Student: The target is an ImmA/IrrE family metallo-endopeptidase from Rothia: MPYDPYEHADQLGLHVIEGNPGKGNRGLWAGNGIIIIRPGLTCIQFRCTLAHEIVHAEYDPPIIPRHLSPKAEAKADRIAAERLIDRKEFSRLAEMYFDNPTQLAFELGVTPKLLETYIKHHTP

The starting antibody Fv is: VH: QVQLQESGPGLVKPSETLSLTCTVSGFTHKFYAIHWVRQAPGKGLEWLGVIYFTGDTDYNTPFTSRLTISVDTSKNQFSLKLSSVTAADTAVYYCARARKGALEHWGQGTLVTVSS VL: EIVLTQSPDFQSVTPKEKVTITCRASQSVNNYLHWYQQKPDQSPKLLIKHISTLHSGIPSRFSGSGSGTDFTLTINSLEAEDAATYYCQQSNKYPLTFGQGTKLEIK

The predicted pose of the binder on its target:
Amino acid sequence: MPYDPYEHADQLGLHVIEGNPGKGNRGLWAGNGIIIIRPGLTCIQFRCTLAHEIVHAEYDPPIIPRHLSPKAEAKADRIAAERLIDRKEFSRLAEMYFDNPTQLAFELGVTPKLLETYIKHHTP
Amino acid sequence: QVQLQESGPGLVKPSETLSLTCTVSGFTHKFYAIHWVRQAPGKGLEWLGVIYFTGDTDYNTPFTSRLTISVDTSKNQFSLKLSSVTAADTAVYYCARARKGALEHWGQGTLVTVSS
Amino acid sequence: EIVLTQSPDFQSVTPKEKVTITCRASQSVNNYLHWYQQKPDQSPKLLIKHISTLHSGIPSRFSGSGSGTDFTLTINSLEAEDAATYYCQQSNKYPLTFGQGTKLEIK
Repeated sequence: MPYDPYEHADQLGLHVIEGNPGKGNRGLWAGNGIIIIRPGLTCIQFRCTLAHEIVHAEYDPPIIPRHLSPKAEAKADRIAAERLIDRKEFSRLAEMYFDNPTQLAFELGVTPKLLETYIKHHTP
Repeated sequence: QVQLQESGPGLVKPSETLSLTCTVSGFTHKFYAIHWVRQAPGKGLEWLGVIYFTGDTDYNTPFTSRLTISVDTSKNQFSLKLSSVTAADTAVYYCARARKGALEHWGQGTLVTVSS
Repeated sequence: EIVLTQSPDFQSVTPKEKVTITCRASQSVNNYLHWYQQKPDQSPKLLIKHISTLHSGIPSRFSGSGSGTDFTLTINSLEAEDAATYYCQQSNKYPLTFGQGTKLEIK
């Protein structure tokens, strides 16, 4: 079954609301079971942002107003990418679109940032 | 330039396992796919399966229970194992490297005969 | 699985003439249709990729055309060395499939 971050958030008892996550951010793990997602995101951006914030909800218990470390952000990107990208589809599509990473990200249904993270951890 | 060379025993007894190696050199990028294709004497081409740079595989439906394709990335060696062979598995076996779905480079092929 | 049907199965042709070989797919293969040449006791050799793109080193007398489900390989001004079996192959969906082949002989 493909990963569905909405279903996963619901299983964890998280409330996903649209709002202002702060300048320059698409999403925020606000603590107290609340994830804030910026309105107006594309479907792909929304899915990726929600998957990323779910990881914070799972592994970075409420540290509001604490700053999350670069390691915590990298871990969230890595785990979100792992959940969102089907490994077999990645293998096939990467061979096809190796010279067009924007198209590869689109075909996999993820942002270029999460694709870049995935490639870093799944290629020699 | 990409070069592929198949090797393995030319004769295999029925019910045993056919085992082949494909050695590949000259890769131009790391996102490769190596395919195995066979051709029975006087017949057409039959796709067996593929292995990707990730180690993932896809197999043609009739072979899913008998076929294993693997890679040793340290040696750029790809292996094919086909178990429980019969005379119907007698064929020339090729490995080929794909680029965007086209099989651009082929090995020379190796004949495997299944006979008592 | 996508079935590729070639026509004709066999053709005997006079040198310098134009030859056409067709390939019909049981469902759309988009532009993922490729052509190979195989001479006796040799490996297949890629001629045309993605319908109409000539592979490096292939003579310009070879061309490909078509779309969707109907594709054609054309050899303008046939040469004696073109005597071979020709296969189409699709890579749109797994399993990859080949046409049954067209054997081309020179009169």

All structures and effects discussed here come from computation, not from experiment.

Numbering each chain sequentially, what does heavy Thr54Ser do?

Tutor: Predicted binding is essentially unchanged, so threonine stays. In CDR-H2, Thr54 rests against target Phe90 and Ser91, hydrogen bonds to Ser91 and makes a backbone hydrogen bond to Arg87. Serine keeps the hydroxyl but lacks the methyl group, and retains only the bond to Ser91. Heavy Asp56 also loses its own bond to that residue, yet these losses seem to cost little.

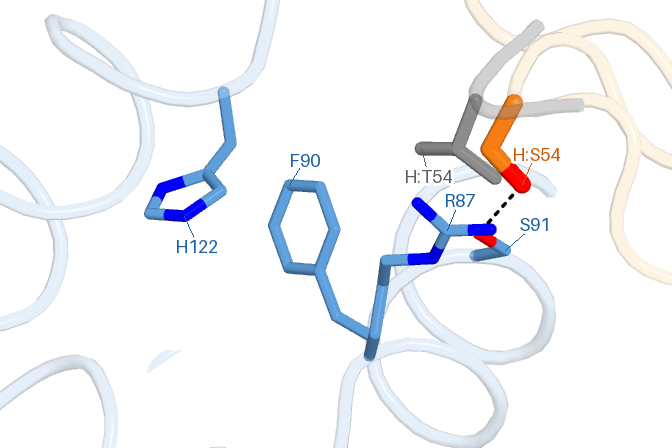
Heavy Thr54Ser beside target Arg87, Phe90 and Ser91, with the old side chain gray, the new one orange and target residues blue. Dashes in these pictures mark polar contacts in a single prediction; the text goes by what most predictions agree on, which may be fewer bonds.

Student: What about its neighbor, with heavy Phe53Ile?

Tutor: That mutation is predicted to impair binding. The phenylalanine ring lies against target Phe90, Ser91, Ala94 and Thr123, whereas the isoleucine variant cannot be placed reliably on the target. Both side chains are hydrophobic, so shape probably matters: a branched chain may not cover the surface that a flat ring does.

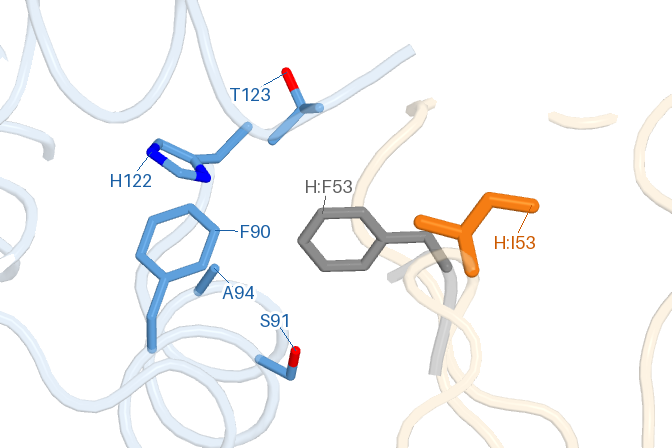
Heavy Phe53Ile with target Phe90, Ser91, Ala94 and Thr123.

Student: How does heavy His29Ile together with heavy Tyr52Gln fare?

Tutor: It ranks lower than the starting design. His29 in CDR-H1 touches target Phe98, and Tyr52 in CDR-H2 lies against target Ser91 and Arg92. Removing both rings may cost packing, but the new complex is too uncertain to show contacts, and neither mutation can be blamed alone.

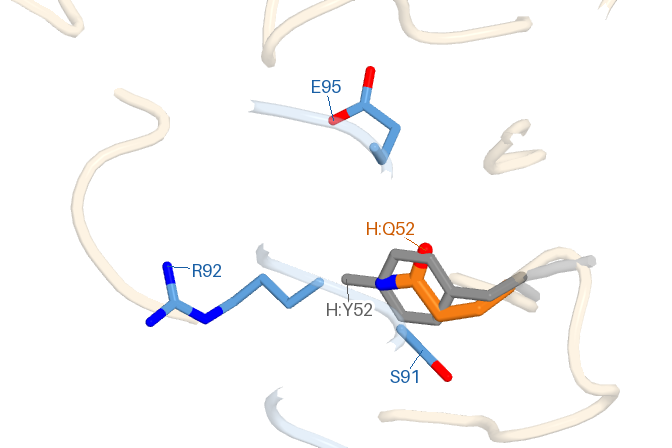
Heavy Tyr52Gln near target Ser91, Arg92 and Glu95.

Student: And heavy Phe53His combined with heavy Asp56Gln?

Tutor: The predicted loss is large, and no dependable binding arrangement emerges. Histidine puts a smaller, more polar ring where Phe53 meets the patch around target Phe90 and Ala94. Glutamine removes the charge that lets Asp56 form a salt bridge with target Arg87. Either change, or both, could be responsible.

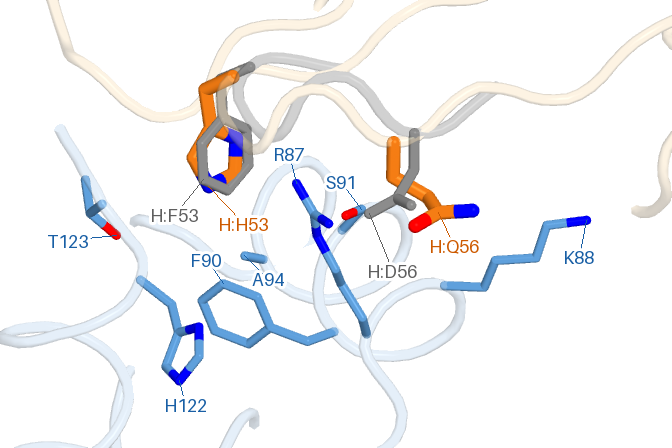
Heavy Phe53His and Asp56Gln among target Arg87, Lys88, Phe90, Ser91 and Ala94.

Student: What happens with heavy Thr54Asp?

Tutor: Predicted binding is sharply reduced, and the variant's position on the target is uncertain. An acid might seem suited to target Arg87, but threonine's bond to that residue is a backbone one, and its packing is against Phe90 and Ser91. Since serine is tolerated, this spot probably accepts a small neutral hydroxyl and resists a charge that would have to shed water.

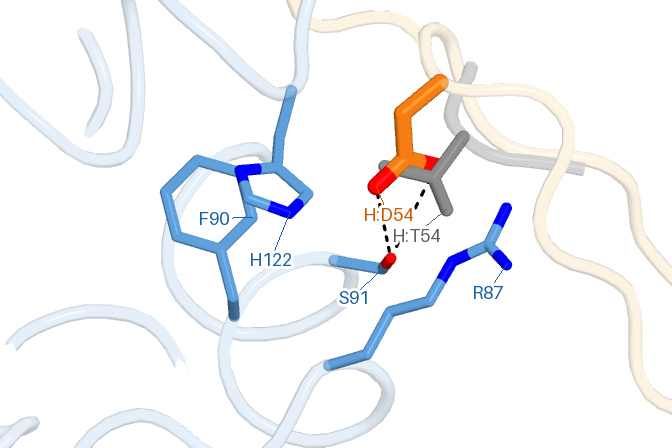
Heavy Thr54Asp next to target Arg87, Phe90 and Ser91.

Student: On the other chain, what does light Tyr94Asn do?

Tutor: It is predicted to improve binding, and this variant becomes the best design so far. Both tyrosine and asparagine at this CDR-L3 position only graze target Arg92, so the contact changes lie elsewhere. Backbone hydrogen bonds appear from heavy Gly101 to target Glu95 and from light Asn92 to target Arg92. Meanwhile, heavy Phe53 loses contact with target Ser91, and heavy Asp58 loses its packing and salt bridge with target Lys88. The smaller side chain may let the loops settle differently.

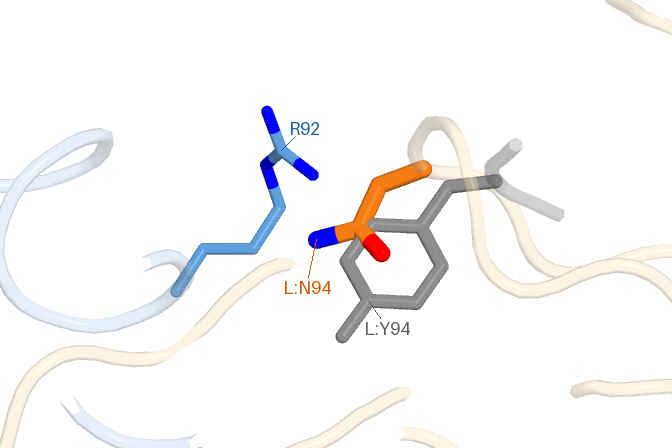
Light Tyr94Asn and target Arg92.

Student: With light Asn94 carried forward, what is the effect of heavy Phe31Gln?

Tutor: The variant ranks about level with the best design so far and is not kept. Glutamine in this CDR-H1 position leans on target Phe98 as phenylalanine does, and heavy Asp56 picks up packing against target Ser91. The contact with Phe98 apparently does not require an aromatic partner.

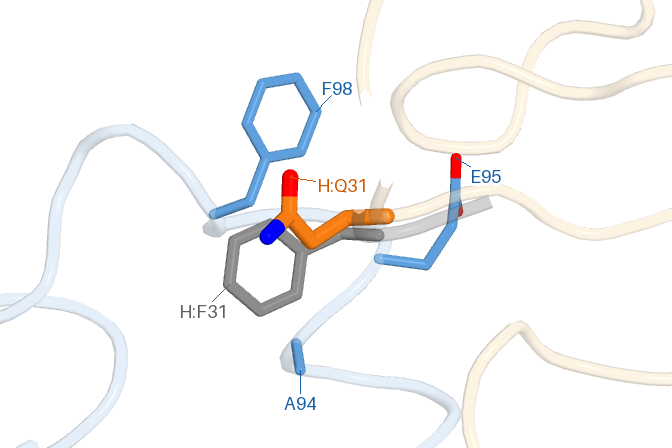
Heavy Phe31Gln beside target Ala94, Glu95 and Phe98.

Student: Suppose heavy His29Leu is paired with heavy Phe31Tyr?

Tutor: Predicted binding hardly moves, so neither is adopted. Leucine fails to hold the contact that His29 makes with target Phe98, while tyrosine at heavy 31 keeps that position's packing against the same ring. Both mutations could be neutral, or a loss from one could hide a gain from the other.

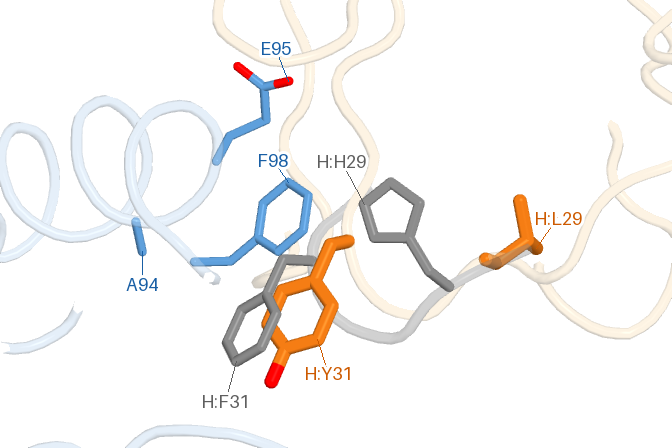
Heavy His29Leu and Phe31Tyr with target Ala94, Glu95 and Phe98.

Student: What about heavy Phe31Pro with heavy Arg99Tyr?

Tutor: Expected affinity is about the same, and the best design so far stands. Proline still touches target Phe98. In CDR-H3, Arg99 makes a backbone hydrogen bond to target Glu95, while tyrosine rests against Phe98 instead. That may be an even trade, although the pairing leaves the separate effects unknown.

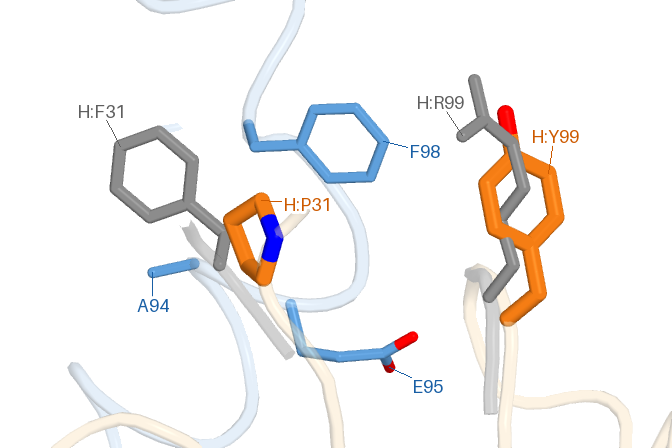
Heavy Phe31Pro and Arg99Tyr near target Ala94, Glu95 and Phe98.

Student: How does heavy Ala33His turn out?

Tutor: It is expected to reduce affinity greatly. Ala33 in CDR-H1 sits against target Glu95 with only a methyl group for a side chain, and histidine yields no trustworthy model of the complex. The likeliest reading is that a ring has no room so close to the target helix.

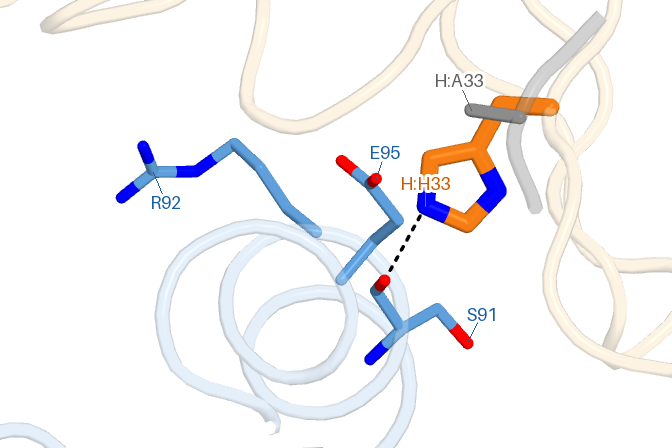
Heavy Ala33His with target Ser91, Arg92 and Glu95.

Student: And heavy Asp56Glu?

Tutor: This is a predicted gain, and it joins light Asn94 in the best design so far. Aspartate contacts target Arg87, forms a salt bridge with it and hydrogen bonds to Ser91. Glutamate gives up the bond to Ser91 but keeps the packing and salt bridge with Arg87, and also reaches target Lys88. Its extra methylene plausibly lets the same charge fit this basic patch more comfortably.

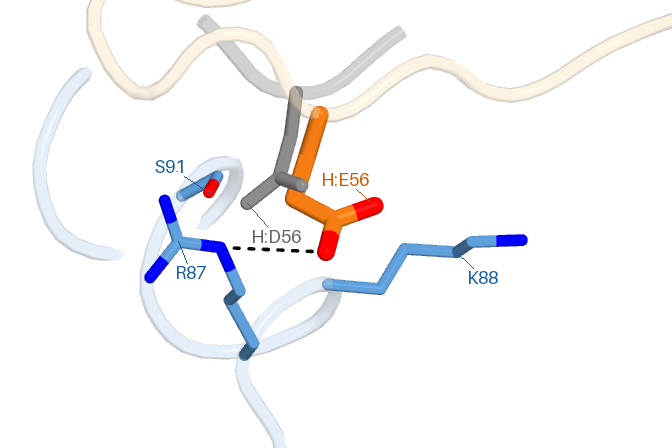
Heavy Asp56Glu beside target Arg87, Lys88 and Ser91.

Student: From that design, what does heavy Ala98Tyr do?

Tutor: Predicted binding is reduced. Alanine in this CDR-H3 position scarcely reaches target Glu95, and tyrosine does pack against it. However, heavy Gly101 loses its backbone hydrogen bond to Glu95, and heavy Lys100 loses contact with target Met96. The added bulk seems to displace the rest of the loop, costing more than the new contact brings.

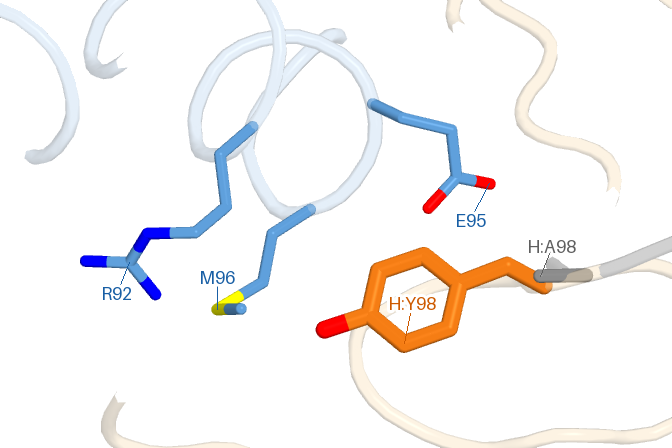
Heavy Ala98Tyr near target Arg92, Glu95 and Met96.

Student: What comes of light Asn92Tyr?

Tutor: There is no appreciable change in predicted binding, so asparagine remains. Either residue in this CDR-L3 position makes a backbone hydrogen bond to target Arg92. A bond made through the main chain can survive a very different side chain, which may explain the tolerance.

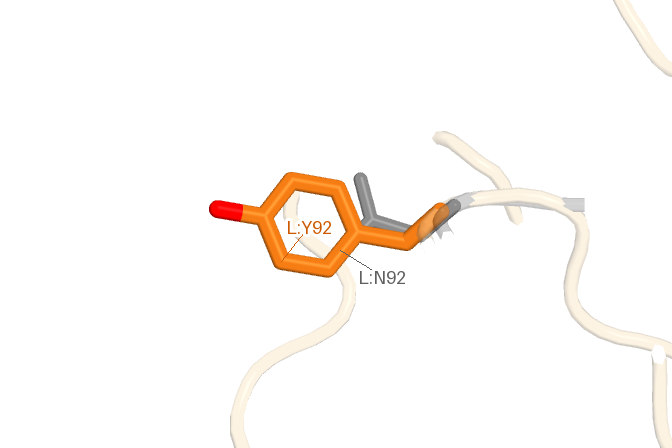
Light Asn92Tyr, with no target residue near enough to be drawn.

Student: How about heavy Glu56Trp?

Tutor: That variant ranks lower, and glutamate stays. Tryptophan lies against target Lys88 and Ser91 but loses the packing and salt bridge with Arg87. Elsewhere, heavy Arg99 gains contact with target Phe98, while light Asn92 loses its backbone bond to target Arg92. Taken with the aspartate and glutamate results, this suggests that a larger surface cannot replace the negative charge.

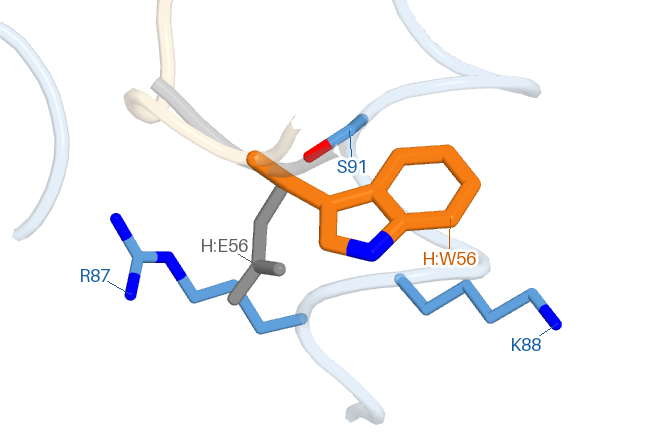
Heavy Glu56Trp with target Arg87, Lys88 and Ser91.

Student: What is the outcome of heavy Tyr52Asp?

Tutor: It is predicted to impair binding severely. Tyrosine spreads across target Ser91 and Arg92, and with aspartate the complex cannot be modelled with any certainty. An acid could in principle pair with that arginine, but the ring's reach and broad face probably matter more. The lower rank of the earlier variant containing heavy Tyr52Gln fits that view.

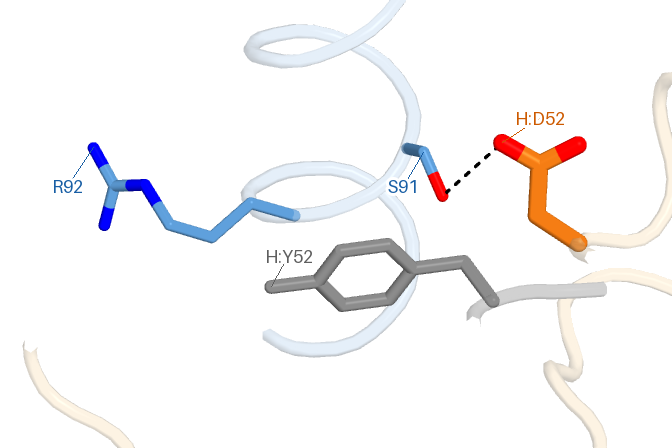
Heavy Tyr52Asp next to target Ser91 and Arg92.

Student: And heavy Phe31Tyr together with light Tyr32Phe?

Tutor: The pair is expected to enhance affinity, and both are kept. Heavy Tyr31 holds the contact with target Phe98 and adds Ala94. In CDR-L1, Tyr32 touches target Met96 and hydrogen bonds to Tyr97, whereas phenylalanine, lacking the hydroxyl, packs against both. Heavy Lys100 loses its contact with Met96. Better packing on this largely hydrophobic stretch is a reasonable explanation, but neither mutation appears alone, so the credit belongs to the pair.

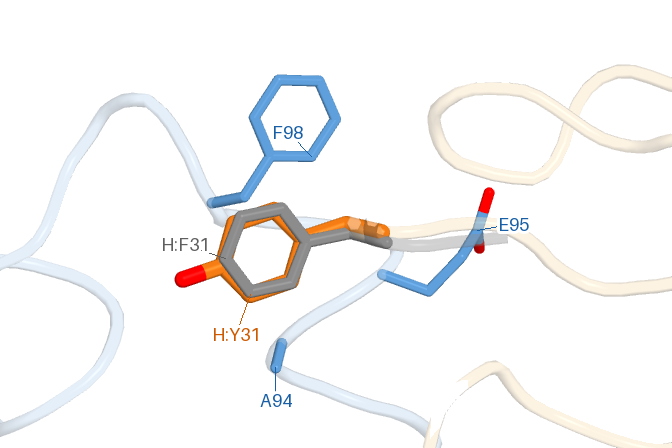
Heavy Phe31Tyr beside target Ala94, Glu95 and Phe98.

Student: Which design is best overall?

Tutor: The one carrying heavy Phe31Tyr and Asp56Glu with light Tyr32Phe and Tyr94Asn. It ranks far higher than the start, and its interface is predicted with confidence: VH: QVQLQESGPGLVKPSETLSLTCTVSGFTHKYYAIHWVRQAPGKGLEWLGVIYFTGETDYNTPFTSRLTISVDTSKNQFSLKLSSVTAADTAVYYCARARKGALEHWGQGTLVTVSS VL: EIVLTQSPDFQSVTPKEKVTITCRASQSVNNFLHWYQQKPDQSPKLLIKHISTLHSGIPSRFSGSGSGTDFTLTINSLEAEDAATYYCQQSNKNPLTFGQGTKLEIK

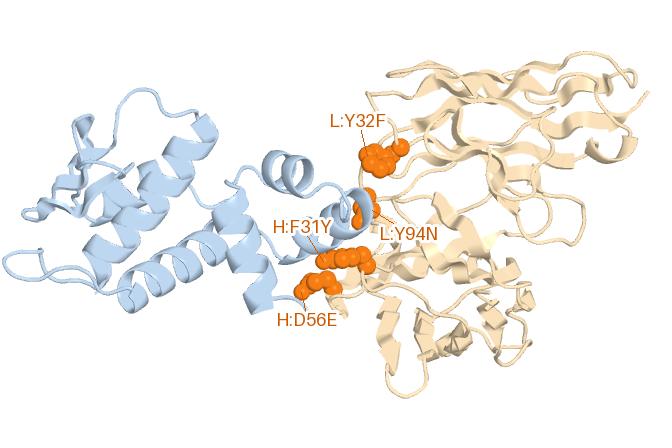
The whole final complex, with the target pale blue, the binder pale orange and the side chains that differ from the start as orange spheres.

Student: So what does this target want from a binder?

Tutor: The predictions favor a binder that follows the target helix from Arg87 to Tyr97 and on to the loop residues Phe98 and Asp99. At the basic end, they favor an acid at heavy 56, preferably glutamate, paired with target Arg87. Heavy Asp58 again bridges to target Lys88 in the final model. Along the middle of the helix, they favor aromatic rings at heavy 52 and 53, a small neutral hydroxyl at heavy 54, and a small residue at heavy 33 against target Glu95.

At the far end, heavy Tyr31 and light Phe32 are favored together, covering target Ala94, Met96, Tyr97 and Phe98. Heavy Lys100 forms a salt bridge with target Asp99, and backbone hydrogen bonds tie heavy Lys100 and Gly101 to target Glu95 and light Asn92 to target Arg92. Asparagine is preferred to tyrosine at light 94, while heavy 31 and light 92 appear tolerant.

The predictions argue against bulk at heavy 33 or 98, aspartate at heavy 52 or 54, replacing the phenyl ring at heavy 53, and removing the charge at heavy 56.